# Side-chain chemistry of a minibinder against a DUF5329 protein

The target, a DUF5329 domain-containing protein from Pseudomonadota, offers a site where a helix rich in arginine, lysine and histidine lies beside largely polar strands and loops. A binder that covers such groups must compensate for the water they lose, while finding nonpolar surface to pack against.

Target sequence: MQLLHRFAITLSLFAVSLAAFAEPLPPAAKAEVTAVLNRLEASGCEFNRNDRWYSAAQARAHLQRKLDHVESKEAVKTAEGFIYLAASKSSVTGVAYQVRCSGRAPVPSAAWLLQQLDELRRAKPGA

Starting minibinder, 92 residues: PSLEELREFKEEFLKDFYEKMSPFIPNKKEMEEKLEKISEEIDLEKEGFNDLSDLLEIIALKLEKYFGEEFFKKQEEEINELLAKYRKIARQ

Predicted complex (target, then binder):
Amino acid sequence: MQLLHRFAITLSLFAVSLAAFAEPLPPAAKAEVTAVLNRLEASGCEFNRNDRWYSAAQARAHLQRKLDHVESKEAVKTAEGFIYLAASKSSVTGVAYQVRCSGRAPVPSAAWLLQQLDELRRAKPGA
Amino acid sequence: PSLEELREFKEEFLKDFYEKMSPFIPNKKEMEEKLEKISEEIDLEKEGFNDLSDLLEIIALKLEKYFGEEFFKKQEEEINELLAKYRKIARQ
């Protein structure tokens, strides 16, 4: 009894140490997010964060950094989950992010990015 | 912003967070350990931040991870005050 308990605790501690690091998004979800960010960078649109307009390249860098820091969570296992987390609004101010393209009226960034994702998926059904 | 500006911004924010939240967190050692991990996980030299606002967003993301969504909701007023201060600094 005592020996089995100690052996299990030791194995658990070593295994937990190796697996204790947070895991990134699943590879398939990360690939979809990367493809959406490629479309964002190529869009030529401007992106509003906290009352400032940023270039597409600056917006791509901002979201890429969030992607690199995101931890695997129940709510963030898919490309949609990431887009809602990272591109809807500031997690600290609640100010919604916006996109404007070619003189069109601004639209919510999350909605715009989800549309890009949907277009990617329609181009490669069943991939 | 220079690497030194980024470092000062991160360090001052985390110190102010500690001071502002300490009345609401009974285990000070645990809070210090979480903040130290957050600081270590944001490698300013490797990431090459070009904008203090973007650094602030990453700090907030890490804080939510380590302290949890319930803590952020419960301490919303205090957290918003701190973020407003540093958002203003980041615009300069």
């Amino acid at each position: 009894m005592q020996l089995l308990h100690r052996f299990a605790i030791t194995l658990s501690l070593f295994a937990v140490s190796l697996a204790a690091f947070a895991e990134p998004l699943p590879p398939a979800a990360k690939a979809e997010v990367t493809a959406v960010l490629n479309r964002l960078e190529a869009s030529g649109c401007e992106f509003n964060r906290n009352d400032r307009w940023y270039s597409a390249a600056q917006a791509r860098a901002h979201l890429q950094r969030k992607l690199d820091h995101v931890e695997s969570k129940e709510a963030v296992k898919t490309a949609e989950g990431f887009i809602y987390l990272a591109a809807s609004k500031s997690s600290v101010t609640g100010v919604a992010y916006q996109v404007r393209c070619s003189g069109r009226a601004p639209v919510p960034s999350a909605a715009w990015l989800l549309q890009q994702l949907d277009e990617l998926r329609r181009a490669k059904p069943g991939a | 912003p220079s690497l030194e500006e980024l470092r000062e911004f991160k360090e001052e924010f985390l110190k102010d967070f500690y001071e502002k939240m300490s009345p609401f967190i009974p285990n000070k050692k645990e809070m210090e350990e979480k903040l130290e991990k957050i600081s270590e996980e944001i490698d300013l030299e490797k990431e090459g931040f070009n904008d203090l606002s973007d650094l602030l967003e990453i700090i907030a993301l890490k804080l939510e991870k380590y302290f949890g969504e319930e803590f952020f909701k419960k301490q919303e007023e205090e957290i918003n005050e701190l973020l407003a201060k540093y958002r203003k600094i980041a615009r300069q």

Every structure and binding outcome here comes from computational prediction, not measurement. Each mutant is compared with the parent sequence, meaning the best design up to that point, and all mutations are in the binder.

## 1. Ile58Thr

Mutant Ile58Thr; predicted target binding is greatly diminished. In helix 3, Ile58 rests against target Arg65, Lys66 and His69, whereas the mutant cannot be placed reliably on the target. Threonine keeps the branched shape but is smaller and polar, so it probably covers this surface poorly.

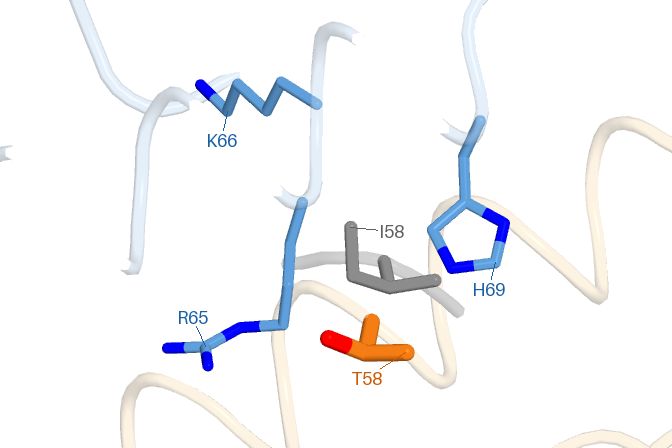
Ile58Thr, with the old side chain in gray, the new one in orange, and target Arg65, Lys66 and His69 in blue. The close-ups each come from a single predicted structure, whose polar contacts are dashed; the text counts only contacts that most of the models share.

## 2. Glu57Trp

Introduced into the binder, Glu57Trp severely compromises predicted affinity. Glu57, in helix 3, hydrogen-bonds to target Asn50, Ser90 and Tyr97 and forms a salt bridge with Lys66. No convincing complex emerges with tryptophan, whose bulky, neutral ring presumably cannot satisfy these polar partners.

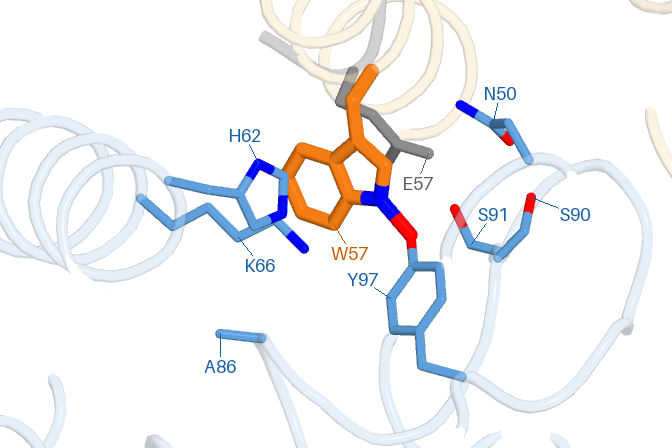
Glu57Trp among target residues including Asn50, Lys66, Ser90 and Tyr97.

## 3. Gly48Lys

Computed affinity after Gly48Lys stands below that of the parent sequence. The loop residue Gly48 only grazes target Arg65, and the mutant's placement is uncertain. The loop may need glycine's backbone freedom, or the added positive charge may be unwelcome near arginine.

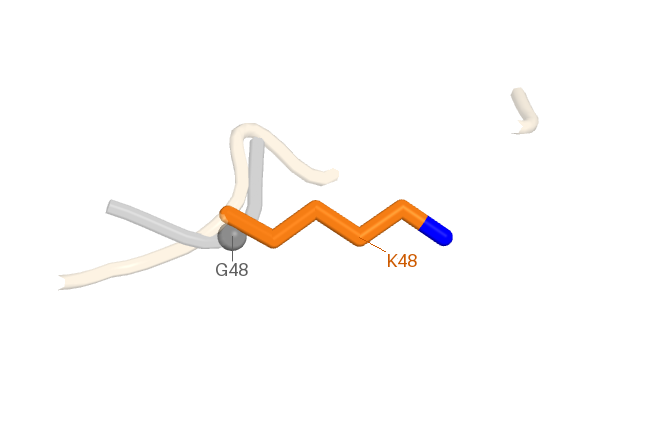
Gly48Lys laid onto the parent's pose, with no target residue close enough to draw.

## 4. Phe49Gln

Introducing Phe49Gln is predicted to lower binding to the target. Phe49, in the same loop, lies against target Arg65; with glutamine, no dependable binding arrangement is found. An aromatic ring offers arginine a broad face that a flexible amide probably cannot replace.

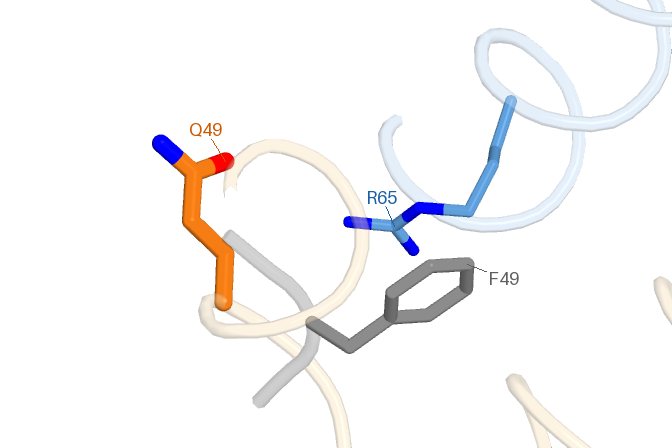
Phe49Gln laid onto the parent's pose, beside target Arg65.

## 5. Lys62Glu

Mutant Lys62Glu; modelled target binding is sharply diminished. Lys62 in helix 3 contacts target His69, while the mutant has no well-defined bound position. Glutamate offers less hydrocarbon to the histidine ring and may also be repelled by nearby target Glu71.

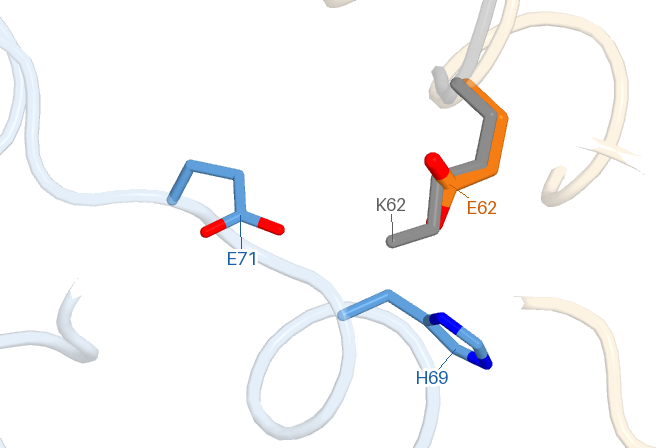
Lys62Glu laid onto the parent's pose, with target His69 and Glu71.

## 6. Lys62Met

Placed in the binder, Lys62Met gives an improved predicted affinity. Methionine retains the contact with target His69. Elsewhere, the binder's Gly48 backbone gains a hydrogen bond to target Arg65, and binder Asn50 meets target Gln58. Binder Glu57 gains a hydrogen bond to the target's Ser91 backbone but loses its salt bridge with Lys66.

Taken with Lys62Glu, this suggests that His69 is best covered by an uncharged, nonpolar chain. Met62 is carried forward.

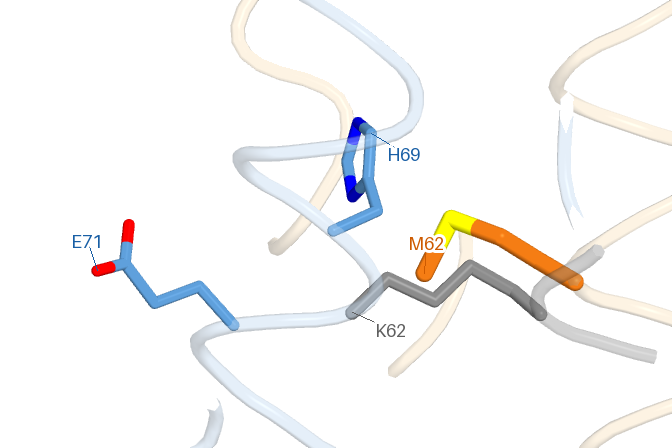
Lys62Met beside target His69 and Glu71.

## 7. Ile58Leu

Predicted affinity after Ile58Leu falls below that of the parent sequence. Here Ile58 lies against target Arg65, and leucine reaches His69 as well, but the binder shifts. Binder Glu47 gains a salt bridge with target Arg65, while binder Glu57, Ala60 and Lys65 lose their respective contacts with target Asn50, Ser91 and the His69 backbone. Shape, as well as hydrophobicity, seems to matter at position 58.

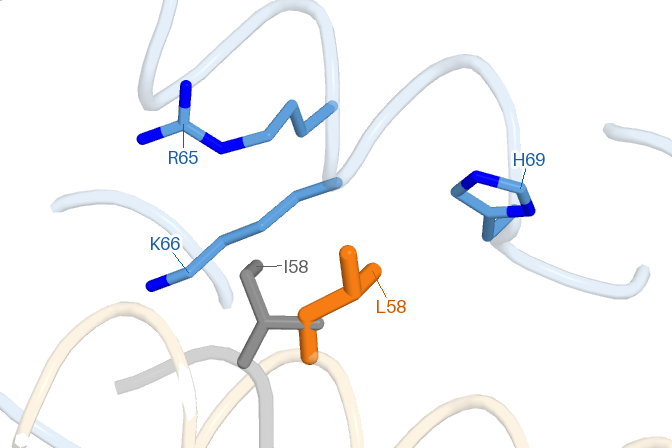
Ile58Leu with target Arg65, Lys66 and His69.

## 8. Ser53Leu

Introducing Ser53Leu is expected to leave binding about the same. Ser53 in helix 3 only skims target Arg52 and Tyr54, whereas leucine meets target Asn50 and Thr93 in a shifted pose. Binder Ile38 and Ile42 gain packing against target His69 and Arg65, respectively, while binder Glu47 exchanges interactions with those residues for a salt bridge with target Arg52. Gains and losses appear to cancel, and Ser53 stays.

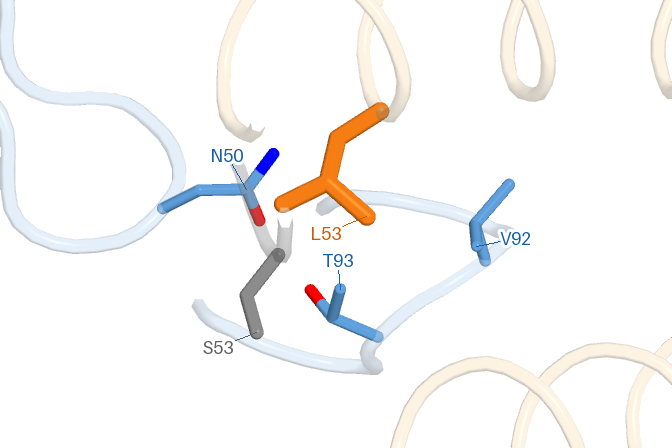
Ser53Leu with target Asn50, Val92 and Thr93, the old binder laid onto the new pose.

## 9. Arg87Leu

Introduced into the binder, Arg87Leu gives a greatly improved computed affinity. Arg87 in helix 4 hydrogen-bonds to the target's Asn50 backbone and touches Thr93. Leucine instead settles against target Val92. Pairing these aliphatic side chains plausibly buries nonpolar surface without the cost of stripping water from a charge. Leu87 joins Met62 in the parent sequence.

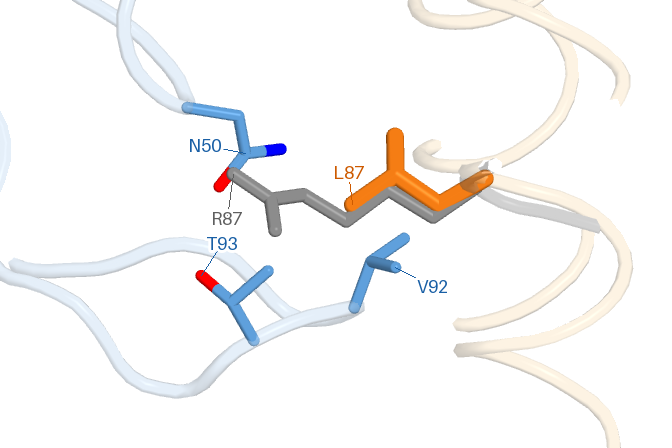
Arg87Leu with target Asn50, Val92 and Thr93, the old binder laid onto the new pose.

## 10. Glu57Gln

Modelled affinity after Glu57Gln stands far below that of the parent sequence. Glu57 hydrogen-bonds to target Asn50, Ser90, Tyr97 and the Ser91 backbone, and fits against His62 and Val92. Glutamine is nearly the same size, yet yields no reliable complex. This pocket probably needs the carboxylate itself, with its negative charge and its ability to accept hydrogen bonds on both branches.

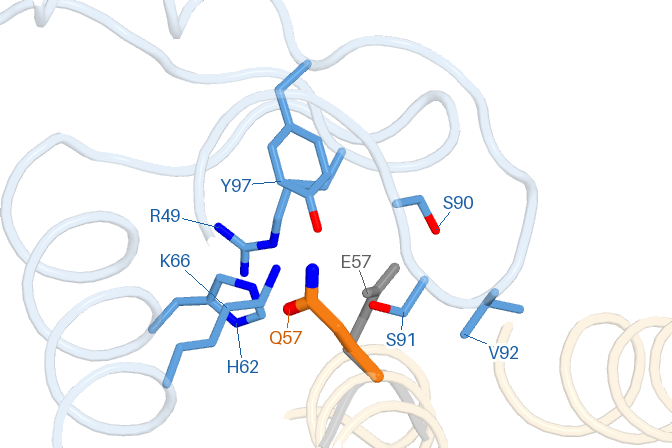
Glu57Gln laid onto the parent's pose, with target residues including His62, Lys66, Ser90, Ser91 and Tyr97.

## 11. Ile58Gln

Introducing Ile58Gln is predicted to lower binding steeply. Glutamine hardly engages target Arg65, Lys66 and His69, against which isoleucine packs. The hydrogen bond from the binder's Gly48 backbone to target Arg65 also disappears, as does the contact of binder Leu61 with target Val70. As with threonine, a polar side chain seems ill suited to this spot.

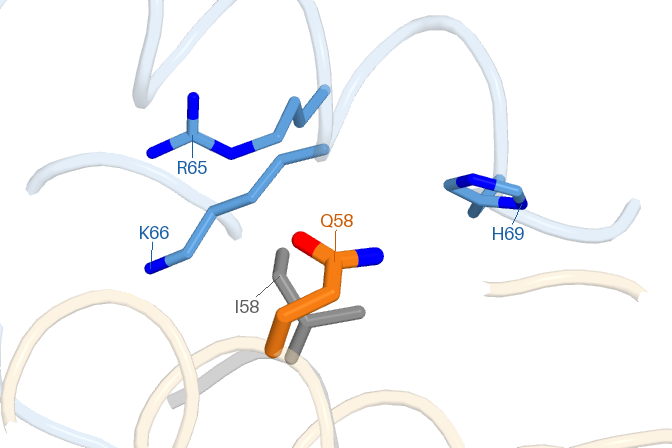
Ile58Gln with target Arg65, Lys66 and His69.

## 12. Glu40Asn

Mutant Glu40Asn; predicted target binding is essentially preserved. Neither side chain at this helix 2 position keeps a consistent contact with the target, which likely explains the indifference. The mutation is not kept.

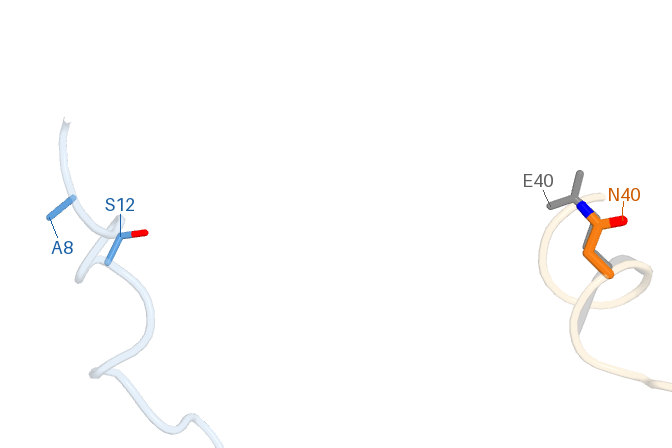
Glu40Asn with target Ala8 and Ser12.

## 13. Lys65Leu

Built into the binder, Lys65Leu gives an improved modelled affinity. Lys65 in helix 3 hydrogen-bonds to the target's His69 backbone, whereas leucine nestles against target Val70 and Lys73. Binder Tyr66 also gains packing and a hydrogen bond with Lys73. Added nonpolar contact and the removal of a positive charge near that lysine may both help. Leu65 is carried forward.

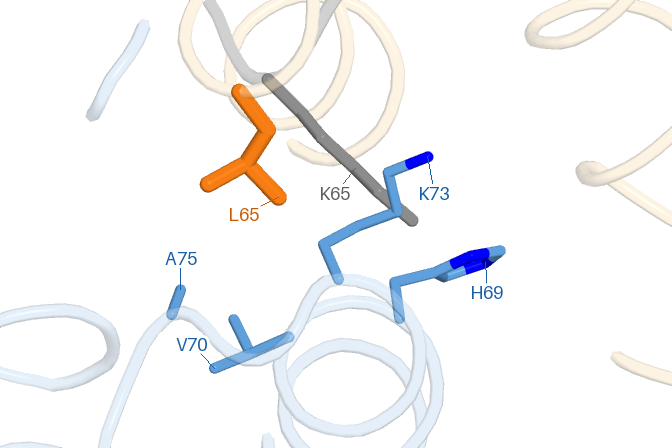
Lys65Leu with target His69, Val70, Lys73 and Ala75.

## 14. Met21Phe

Predicted affinity after Met21Phe stands roughly level with that of the parent sequence. Position 21, in helix 1, has no persistent target contact with either residue. Elsewhere, binder Asp54 trades its salt bridge with target Arg65 for contact with His62, and binder Arg91 pairs with target Asp51, to no evident net effect. Met21 stays.

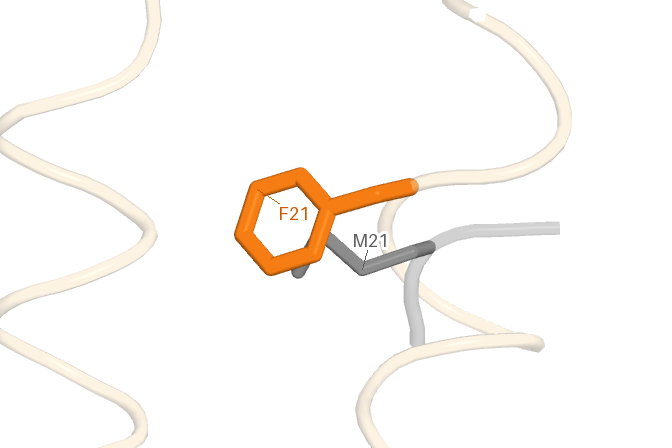
Met21Phe, with no target residue close enough to draw.

## 15. Leu61Ser

Introducing Leu61Ser is expected to lower binding to the target. Leu61 in helix 3 leans on target Lys66, while serine only brushes Lys66 and Ser91. Binder Ile58 gains contact with target His62, and binder Glu64 a hydrogen bond to Ser91. However, binder Glu47 loses its packing against target His69, and binder Tyr66 its hydrogen bond to Lys73. Serine is probably too short to cover the hydrocarbon stem of Lys66.

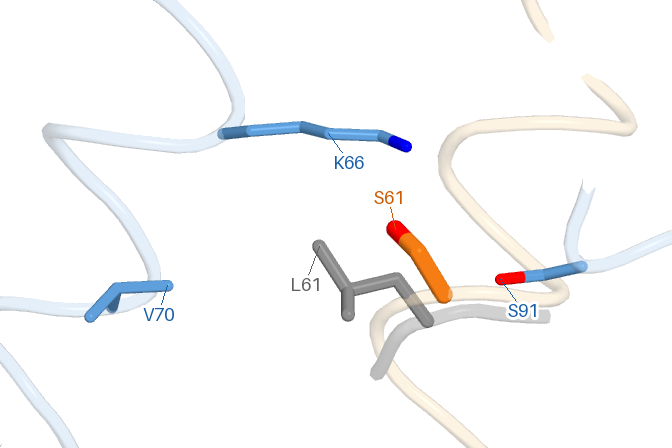
Leu61Ser with target Lys66, Val70 and Ser91.

## 16. Glu57Pro

Mutant Glu57Pro; computed target binding is greatly diminished. In the parent sequence, Glu57 has both its hydrogen-bond network and the salt bridge with target Lys66. The mutant cannot be docked with any certainty. Like tryptophan and glutamine, proline removes the carboxylate, the likely common cause, and it may also distort helix 3.

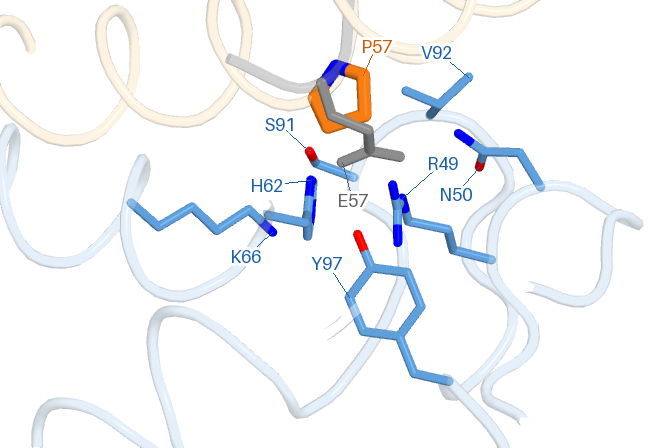
Glu57Pro laid onto the parent's pose, with target residues including Asn50, Lys66, Ser91 and Tyr97.

## What the target wants from a binder

The best design carries Lys62Met, Arg87Leu and Lys65Leu. Its predicted binding is far better than that of the start, and its interface is modelled with confidence.

Final sequence: PSLEELREFKEEFLKDFYEKMSPFIPNKKEMEEKLEKISEEIDLEKEGFNDLSDLLEIIALMLELYFGEEFFKKQEEEINELLAKYLKIARQ

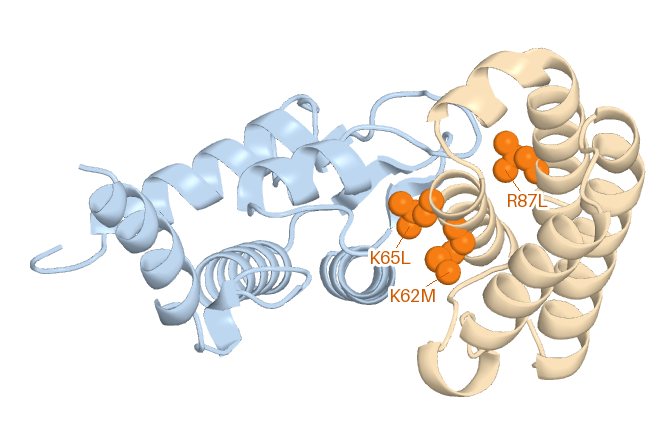
The final complex, with the target in pale blue, the binder in pale orange and the side chains that differ from the start as orange spheres.

The predictions favor a charged anchor on helix 3 flanked by nonpolar packing. The anchor is binder Glu57, whose carboxylate engages target Asn50, Lys66, Ser90, Tyr97 and the Ser91 backbone. Along the target helix, they favor binder Ile58 against Arg65 and Lys66, Leu61 against Lys66, Met62 against His69, and Leu65 against Val70 and Lys73. On helix 4, Leu87 is preferred, joining binder Leu56 and Leu83 around target Val92.

In the binder's loop, the models favor keeping Gly48 and the aromatic Phe49 beside target Arg65. Binder Asp51 and Asp54 pair with target arginines, though neither is tested by mutation. The substitutions tried at binder positions 21, 40 and 53 make little predicted difference.

The predictions argue against replacing binder Glu57, even with glutamine, against polar or differently branched residues at 58, and against lysine at 48, glutamine at 49, a small polar residue at 61 or an acid at 62. Although the site is rich in positive charge, they favor acidic side chains where specific partners await them, and well-fitted nonpolar ones over its valines, the His69 ring and the stems of its basic residues.